# A nanobody against a zinc-binding protein

The surface this nanobody covers on its target, a zinc-binding protein, is made of two helical stretches and the loop residues just beyond them. It mixes charged side chains with aromatic and aliphatic ones.

Target sequence: MKRTDLPLVYSCSGCSSAAQTANMIAIQMDREKVAEMSCIAGVGGDVKPLVRTAKSGRDIIAIDGCPLSCCKSCLARHEVQPKHYFLLSDFDVPKIIGEDPNPDHYRNAYTQILEQIGQ

Starting nanobody: QVQLVESGGGLVQAGGSLRLSCAASGRTSDVKLMGWFRQAQGKEREFVATILLSLEITYYTNSVKGRFTISRDDATNTVYLQMNSLKPEDTAIYYCAAKESAYLKGRTSASAWDYWGQGTQVTVSS

Computed backbone of the complex, before any changes:
Amino acid sequence: MKRTDLPLVYSCSGCSSAAQTANMIAIQMDREKVAEMSCIAGVGGDVKPLVRTAKSGRDIIAIDGCPLSCCKSCLARHEVQPKHYFLLSDFDVPKIIGEDPNPDHYRNAYTQILEQIGQ
Amino acid sequence: QVQLVESGGGLVQAGGSLRLSCAASGRTSDVKLMGWFRQAQGKEREFVATILLSLEITYYTNSVKGRFTISRDDATNTVYLQMNSLKPEDTAIYYCAAKESAYLKGRTSASAWDYWGQGTQVTVSS
């Protein structure tokens, strides 16, 4: 299976436990061959090859840790709408500054995301 | 290349229990899902259960929920299917299967799975 046959996944990369959980989920999706993780910072920074990837027509999964929706906003700068959008506050993942992701919150959110995209 | 070897099949009376094992060898780091299918005589292979190896999250077909439990040994590349309250309708060849992706869509279709064992017969007498 070619990596380009997979959807792309983007996550926010903020400092909170929720943002870090979003990043961990995106990494895990890449490692488990559910999606190919690409660089949201490059999209937000208008880096040409990374914007081109985001605009390639591949399905996109976007994951934000909090309602500020930084990942979704980066994609929206380039008129890219994700096929699947997940906001972790909807999955009971708390936003806590200065703390690491909680493994139970991560496990629960990843499970629900896998189930929803696997529908 | 991943090889799967099932064991633990046999003859059991209705209401009884049986435990199947599936040992994986080869490039097992590529495997993300392991699961079980079964095939009764004259029928197509049907999905029974799967386990996501990384988080041990499990999924079952409705007819076995509450009776069958899929699990893994965290020290080995072995997956188990504990089958309780067995019924004659559970009689089938049980196949271990493995998948290189954690993607759950289409998991009930045999064509979505990358590797297969040879199968082990389970016979439940009334």
């Amino acid at each position: 299976m070619k990596r380009t046959d997979l959807p792309l996944v983007y996550s926010c990369s903020g400092c909170s436990s929720a943002a870090q959980t979003a990043n961990m989920i995106a990494i895990q999706m890449d490692r488990e061959k559910v999606a190919e993780m690409s660089c949201i910072a490059g999209v937000g920074g208008d880096v040409k090859p990374l914007v081109r990837t985001a605009k390639s027509g591949r399905d996109i999964i976007a994951i934000d840790g909090c309602p500020l929706s930084c990942c979704k906003s980066c994609l929206a700068r380039h008129e890219v709408q994700p096929k699947h959008y997940f906001l972790l506050s909807d999955f009971d993942v708390p936003k806590i500054i200065g703390e690491d992701p909680n493994p139970d919150h991560y496990r629960n959110a990843y499970t629900q995301i896998l189930e929803q995209i696997g529908q | 290349q991943v090889q799967l070897v099932e064991s633990g099949g046999g003859l059991v009376q209705a209401g009884g229990s049986l435990r199947l094992s599936c040992a994986a060898s080869g490039r097992t780091s590529d495997v993300k899902l392991m699961g079980w299918f079964r095939q009764a005589q004259g029928k197509e292979r049907e999905f029974v259960a799967t386990i996501l190896l990384s988080l041990e999250i499990t999924y079952y077909t409705n007819s076995v929920k509450g009776r069958f439990t899929i699990s893994r040994d965290d020290a080995t590349n072995t997956v188990y299917l504990q089958m309780n309250s067995l019924k004659p309708e559970d009689t089938a060849i049980y196949y271990c299967a493995a998948k290189e992706s954690a993607y759950l869509k289409g998991r009930t279709s045999a064509s979505a799975w990358d590797y297969w064992g040879q199968g082990t017969q389970v016979t439940v007498s009334s």

Nothing here is measured: every structure and every effect is a prediction. Residues are numbered sequentially along each chain, not by an antibody scheme. Each step swaps binder residues in the parent, the best design so far, and is judged against it.

## CDR2 and the flanking loops

Step 1 swaps Ser54 to Gly and Leu55 to Ile in CDR2. Ser54 hydrogen-bonds to target Glu32. Leu55 lies against target Tyr106, Arg107 and Tyr110, with a backbone hydrogen bond to that arginine. Should this variant gain or lose predicted affinity?

Result: It loses a great deal, and no reliable pose emerges. Glycine has no hydroxyl to offer the glutamate, a plausible cause, though the swaps are not separated.

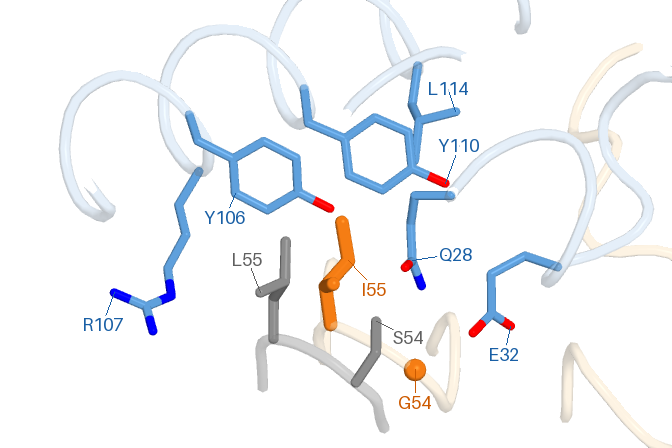
Ser54 to Gly and Leu55 to Ile near target Glu32, Tyr106, Arg107 and Tyr110, with old side chains gray, new ones orange and target residues blue. Dashes in these pictures mark polar contacts in a single prediction; the description keeps to bonds found in a majority of the models.

Step 2 swaps Arg107 to Lys and Thr108 to Asp in the binder's CDR3, where neither keeps a contact with the target. How does this change predicted affinity?

Result: It probably raises it, and this becomes the parent. The new residues make no lasting contact either, so the interface does not explain the gain.

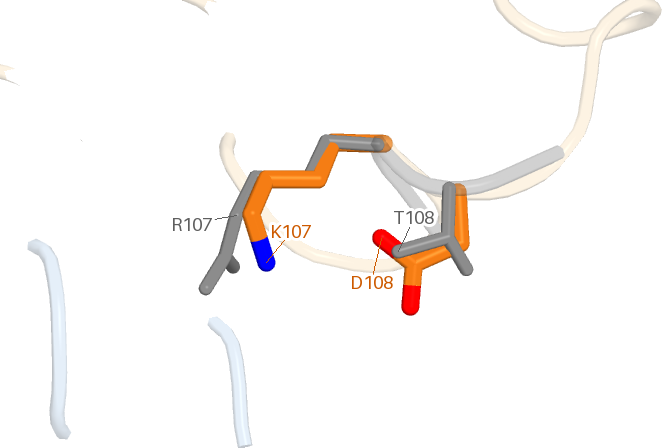
Binder Arg107 to Lys and Thr108 to Asp, with no target residue near enough to draw.

Step 3 swaps Lys32 to Ile in CDR1 and Leu55 to Asn. Lys32 rests on target Glu32, while Leu55 meets target Arg107 and Tyr110. Is predicted binding up, down or flat?

Result: Far down, with no dependable pose. Polar asparagine may suit the tyrosine ring and arginine stem poorly, but Ile32 could share the blame.

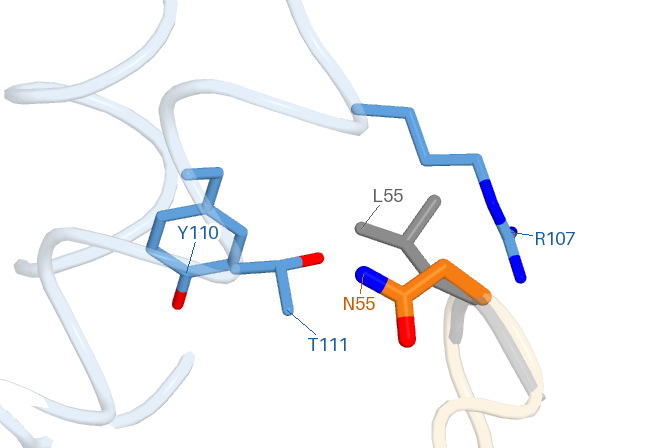
Leu55 to Asn, laid onto the parent's pose beside target Arg107, Tyr110 and Thr111.

Step 4 swaps Leu52 to Gln in CDR2 and Leu104 to Tyr in CDR3. Leu52 grazes target Glu32 and Leu114; Leu104 sits on target Leu114 and Glu115. True or false: predicted binding strengthens.

Result: False; it weakens sharply, and the binder cannot be placed reliably. Added polarity and bulk may both disturb the hydrophobic fit around target Leu114.

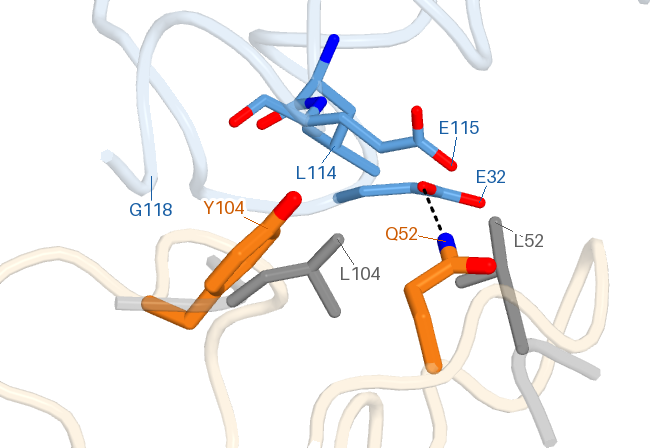
Leu52 to Gln and Leu104 to Tyr near target Glu32, Leu114, Glu115 and Gly118.

## CDR3 and the polar contacts

Step 5 swaps the binder's Ala110, a CDR3 residue with no regular target contact, to Glu. Is affinity expected to be gained or lost?

Result: Neither; it is roughly conserved, and the parent stays. The glutamate also finds no partner on the target, which may be why its charge matters little.

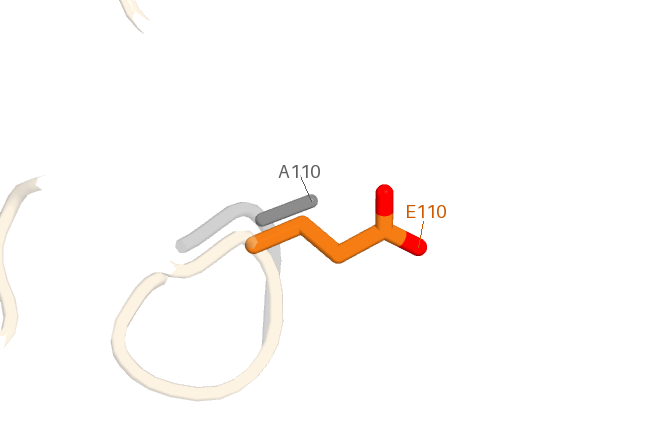
Binder Ala110 to Glu, with no target residue in drawing range.

Step 6 swaps Glu56 to Ser, Tyr59 to Glu, Glu100 to Trp and Tyr103 to Phe. In CDR2, Glu56 brushes target Arg107, and Tyr59 both hydrogen-bonds to and leans on target Glu115. In CDR3, Glu100 forms a salt bridge with target Lys33, and Tyr103 touches target Ile117. What happens to predicted affinity?

Result: It probably falls steeply, and no credible pose remains. Tryptophan cannot keep the salt bridge, and Glu59 would face a like charge. Either could contribute.

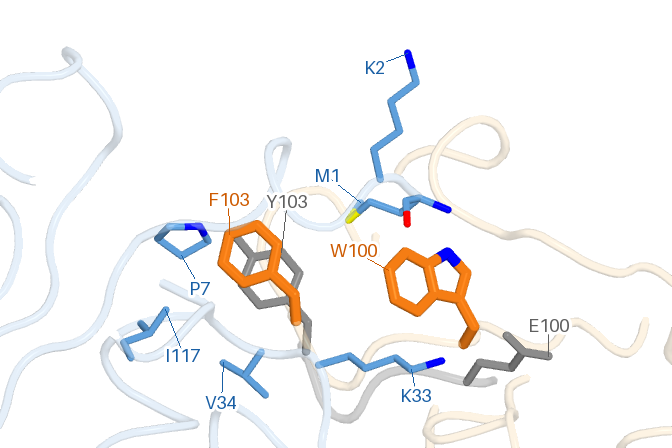
Glu100 to Trp and Tyr103 to Phe near target Lys33, Val34 and Ile117.

Step 7 swaps Ser54 to Asn, Ile57 to Phe, Tyr59 to Phe and Tyr103 to His. The old residues meet target Glu32, Thr111, Glu115 and Ile117, respectively. Up, down or flat for modelled binding?

Result: Down by a wide margin, without a trustworthy pose. Phe59 lacks the hydroxyl for a hydrogen bond, and Phe57 may crowd the helix, but no swap is isolated.

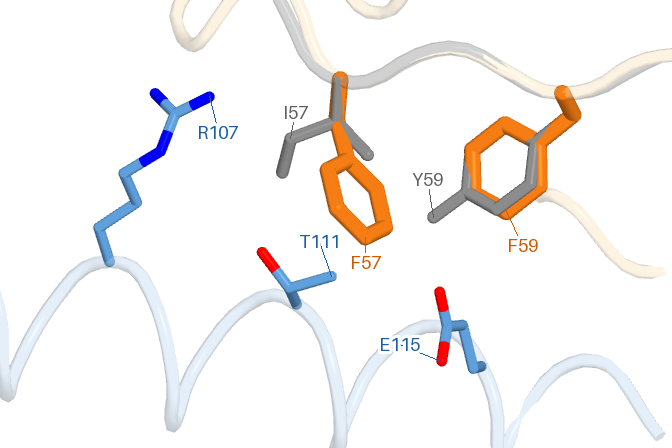
Ile57 to Phe and Tyr59 to Phe, laid onto the parent's pose beside target Arg107, Thr111 and Glu115.

## The edges of the interface

Step 8 swaps only the binder's Lys32, which lies against target Glu32, to Ala. True or false: this strengthens predicted binding.

Result: True, and Ala32 is carried forward. Alanine still touches the glutamate. The lysine forms no salt bridge in the parent, so its charge may be dispensable, though that does not explain a gain.

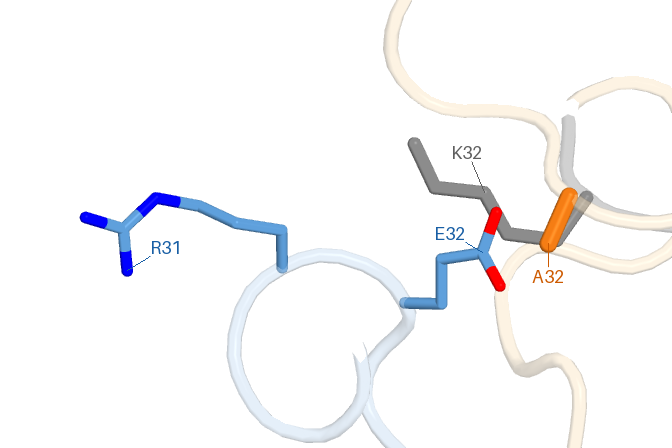
Binder Lys32 to Ala beside target Arg31 and Glu32.

Step 9 swaps Trp113, a CDR3 residue without steady target contact, to Tyr. Does the variant gain or lose computed affinity?

Result: It gains, and becomes the parent. Tyr113 also stays off the target, but binder Leu55 now reaches target Thr111, and Tyr103 reaches target Gly118. Binder Tyr59 stops packing on target Glu115 while keeping its hydrogen bond. The smaller ring may let the loops settle differently.

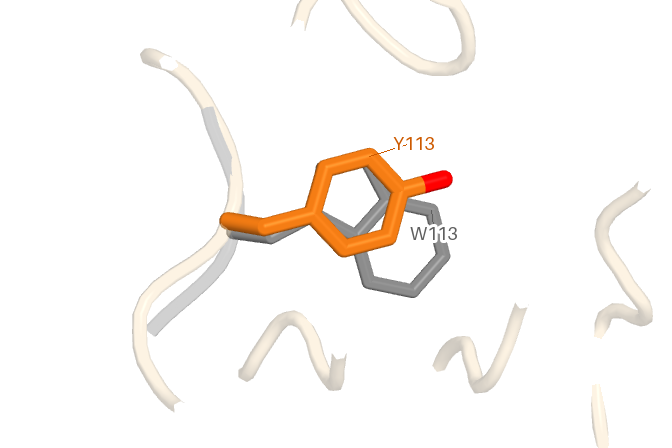
Trp113 to Tyr, with no target residue close enough to show.

## CDR2 against the helices

Step 10 swaps Leu52 to Ile, Ser54 to Thr, Tyr59 to His and Ser101 to Thr. Leu52 skims target Leu114. Ser54, Tyr59 and CDR3's Ser101 hydrogen-bond to target Glu32, Glu115 and the Lys33 backbone, respectively. How does expected affinity change?

Result: It probably drops heavily, and the pose becomes uncertain. All three hydrogen-bonding replacements can still donate, so exact reach and shape may matter, though Ile52 is also a suspect.

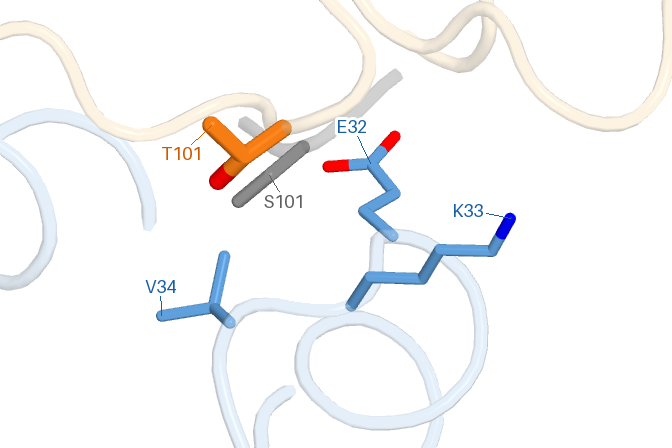
Ser101 to Thr beside target Glu32, Lys33 and Val34.

Step 11 swaps Leu55 to Phe. The leucine nestles against target Arg107, Tyr110 and Thr111. Is predicted binding up, down or flat?

Result: Down, so the parent stays. The ring touches target Tyr106, Arg107 and Tyr110 but gives up Thr111, and binder Tyr103 leaves target Gly118. This patch seems to suit a smaller aliphatic side chain better.

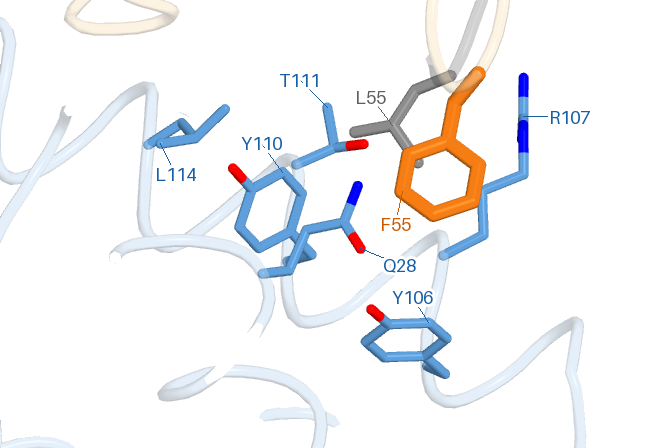
Leu55 to Phe among target Tyr106, Arg107, Tyr110 and Thr111.

## CDR1 and the CDR3 contact strip

Step 12 swaps Met34, a CDR1 residue with no persistent target contact, to Val. True or false: modelled binding improves.

Result: False; it is essentially unchanged, and the swap is not kept. Valine likewise makes no steady contact, which fits the lack of effect.

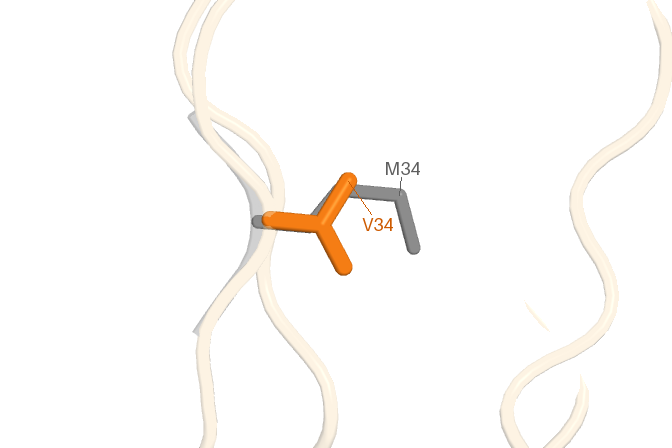
Met34 to Val, with no target residue near enough to appear.

Step 13 swaps Ala102 to Asp and Tyr103 to His. Ala102 presses on target Glu32, and their backbones share a hydrogen bond; Tyr103 covers target Gly118. Is predicted affinity gained or lost?

Result: Much is lost, and no convincing pose is found. Aspartate would bring a negative charge up to the glutamate, although the histidine may also contribute.

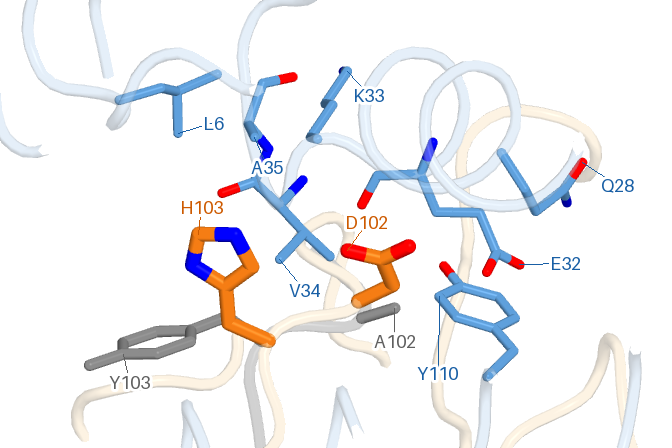
Ala102 to Asp and Tyr103 to His, laid onto the parent's pose near target Glu32, Lys33 and Val34.

Step 14 swaps Leu52 to Ile and Tyr103 to His. Leu52 has a glancing contact with target Leu114, and Tyr103 rests on target Gly118. What does this do to computed affinity?

Result: It probably lowers it greatly, and the pose shifts. Ile52 has no steady contact, and His103 only grazes the glycine. Either old residue may help seat the loops in a way its light contacts do not reveal.

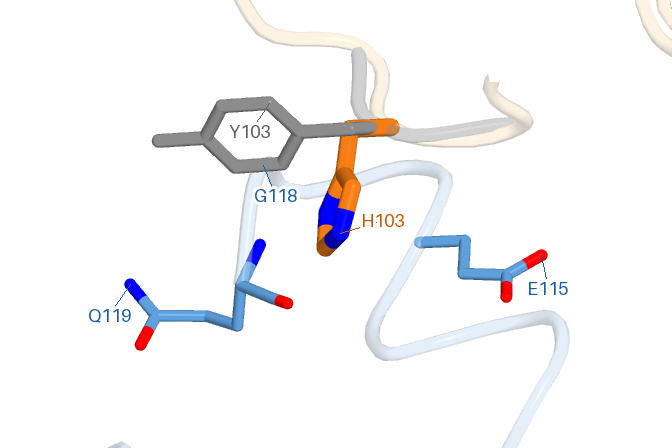
Tyr103 to His near target Glu115, Gly118 and Gln119, with the parent laid onto the variant's pose.

Step 15 swaps Ile57 to Met and Ser101 to Ile. Ile57 contacts target Thr111, while Ser101 lies against target Lys33 and hydrogen-bonds to its backbone. Up, down or flat for expected binding?

Result: Steeply down, with no reliable placement. Isoleucine adds bulk and removes a hydroxyl beside the target backbone, a likely cost that cannot be separated from Met57.

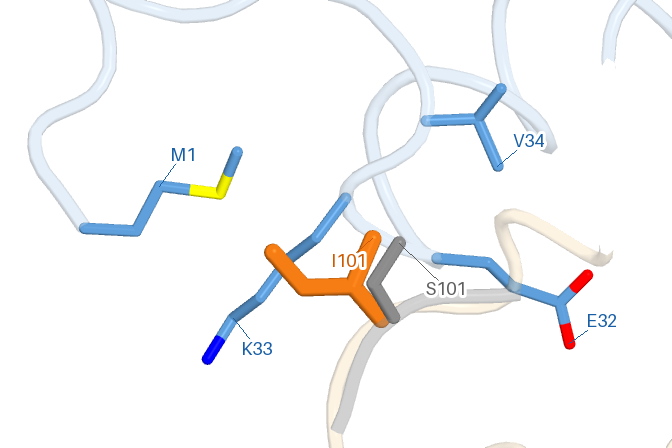
Ser101 to Ile, laid onto the parent's pose beside target Glu32, Lys33 and Val34.

Step 16 swaps Ala32 to Lys, Leu33 to Met, Met34 to Val and Leu55 to Ile. The three CDR1 residues have no steady target contact in this parent; Leu55 touches target Arg107, Tyr110 and Thr111. True or false: predicted binding strengthens.

Result: True, and all four swaps are kept. Binder Lys32 meets target Glu32, while Met33 and Val34 stay clear. Ile55 holds target Arg107 and Tyr110 but not Thr111, and binder Tyr103 loses target Gly118. These contacts do not single out a cause. Isoleucine is evidently tolerated here, which points toward Gly54 as the trouble in step 1.

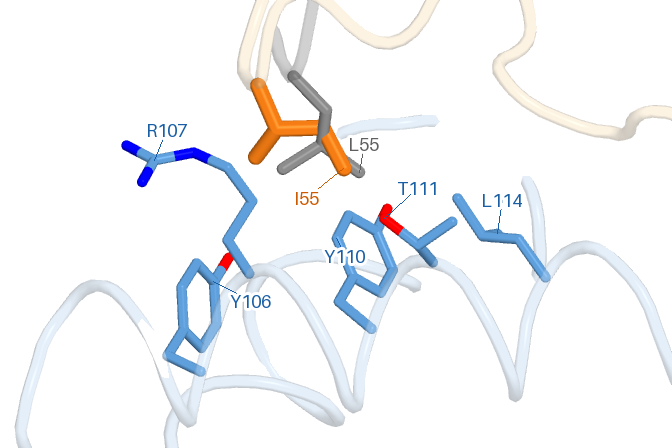
Leu55 to Ile among target Tyr106, Arg107, Tyr110, Thr111 and Leu114.

## The whole interface

The step 16 design is the best overall, with a confidently modelled interface and far better predicted binding than the start. It carries Leu33 to Met, Met34 to Val, Leu55 to Ile, Arg107 to Lys, Thr108 to Asp and Trp113 to Tyr.

Final nanobody: QVQLVESGGGLVQAGGSLRLSCAASGRTSDVKMVGWFRQAQGKEREFVATILLSIEITYYTNSVKGRFTISRDDATNTVYLQMNSLKPEDTAIYYCAAKESAYLKGKDSASAYDYWGQGTQVTVSS

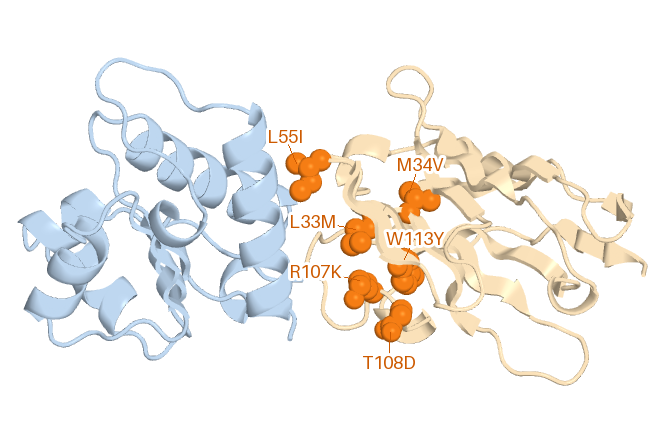
The final complex, with the target pale blue, the binder pale orange and side chains that differ from the start as orange spheres.

The predictions favor keeping the binder's polar contacts: Ser54 to target Glu32, Tyr59 to target Glu115, and Glu100 and Ser101 to target Lys33. They also favor small, uncharged Ala102, whose backbone bonds to target Glu32. Aliphatic side chains do the main packing: Leu or Ile at binder position 55 on target Arg107 and Tyr110, Ile57 on target Thr111, and Leu104 on target Leu114 and Glu115. Binder Lys105 rests on target Gly118, and binder position 32 accepts Lys or Ala.

They disfavor phenylalanine at binder position 55 and, less certainly, acids facing the target's glutamates, lost hydroxyls, and changes to binder Leu52 or Tyr103. Those last warnings, like most of the preferences above, rest on grouped swaps. The predicted gains come mostly with changes around the contact residues, while the hydrogen-bonding side chains and the salt bridge stay in place.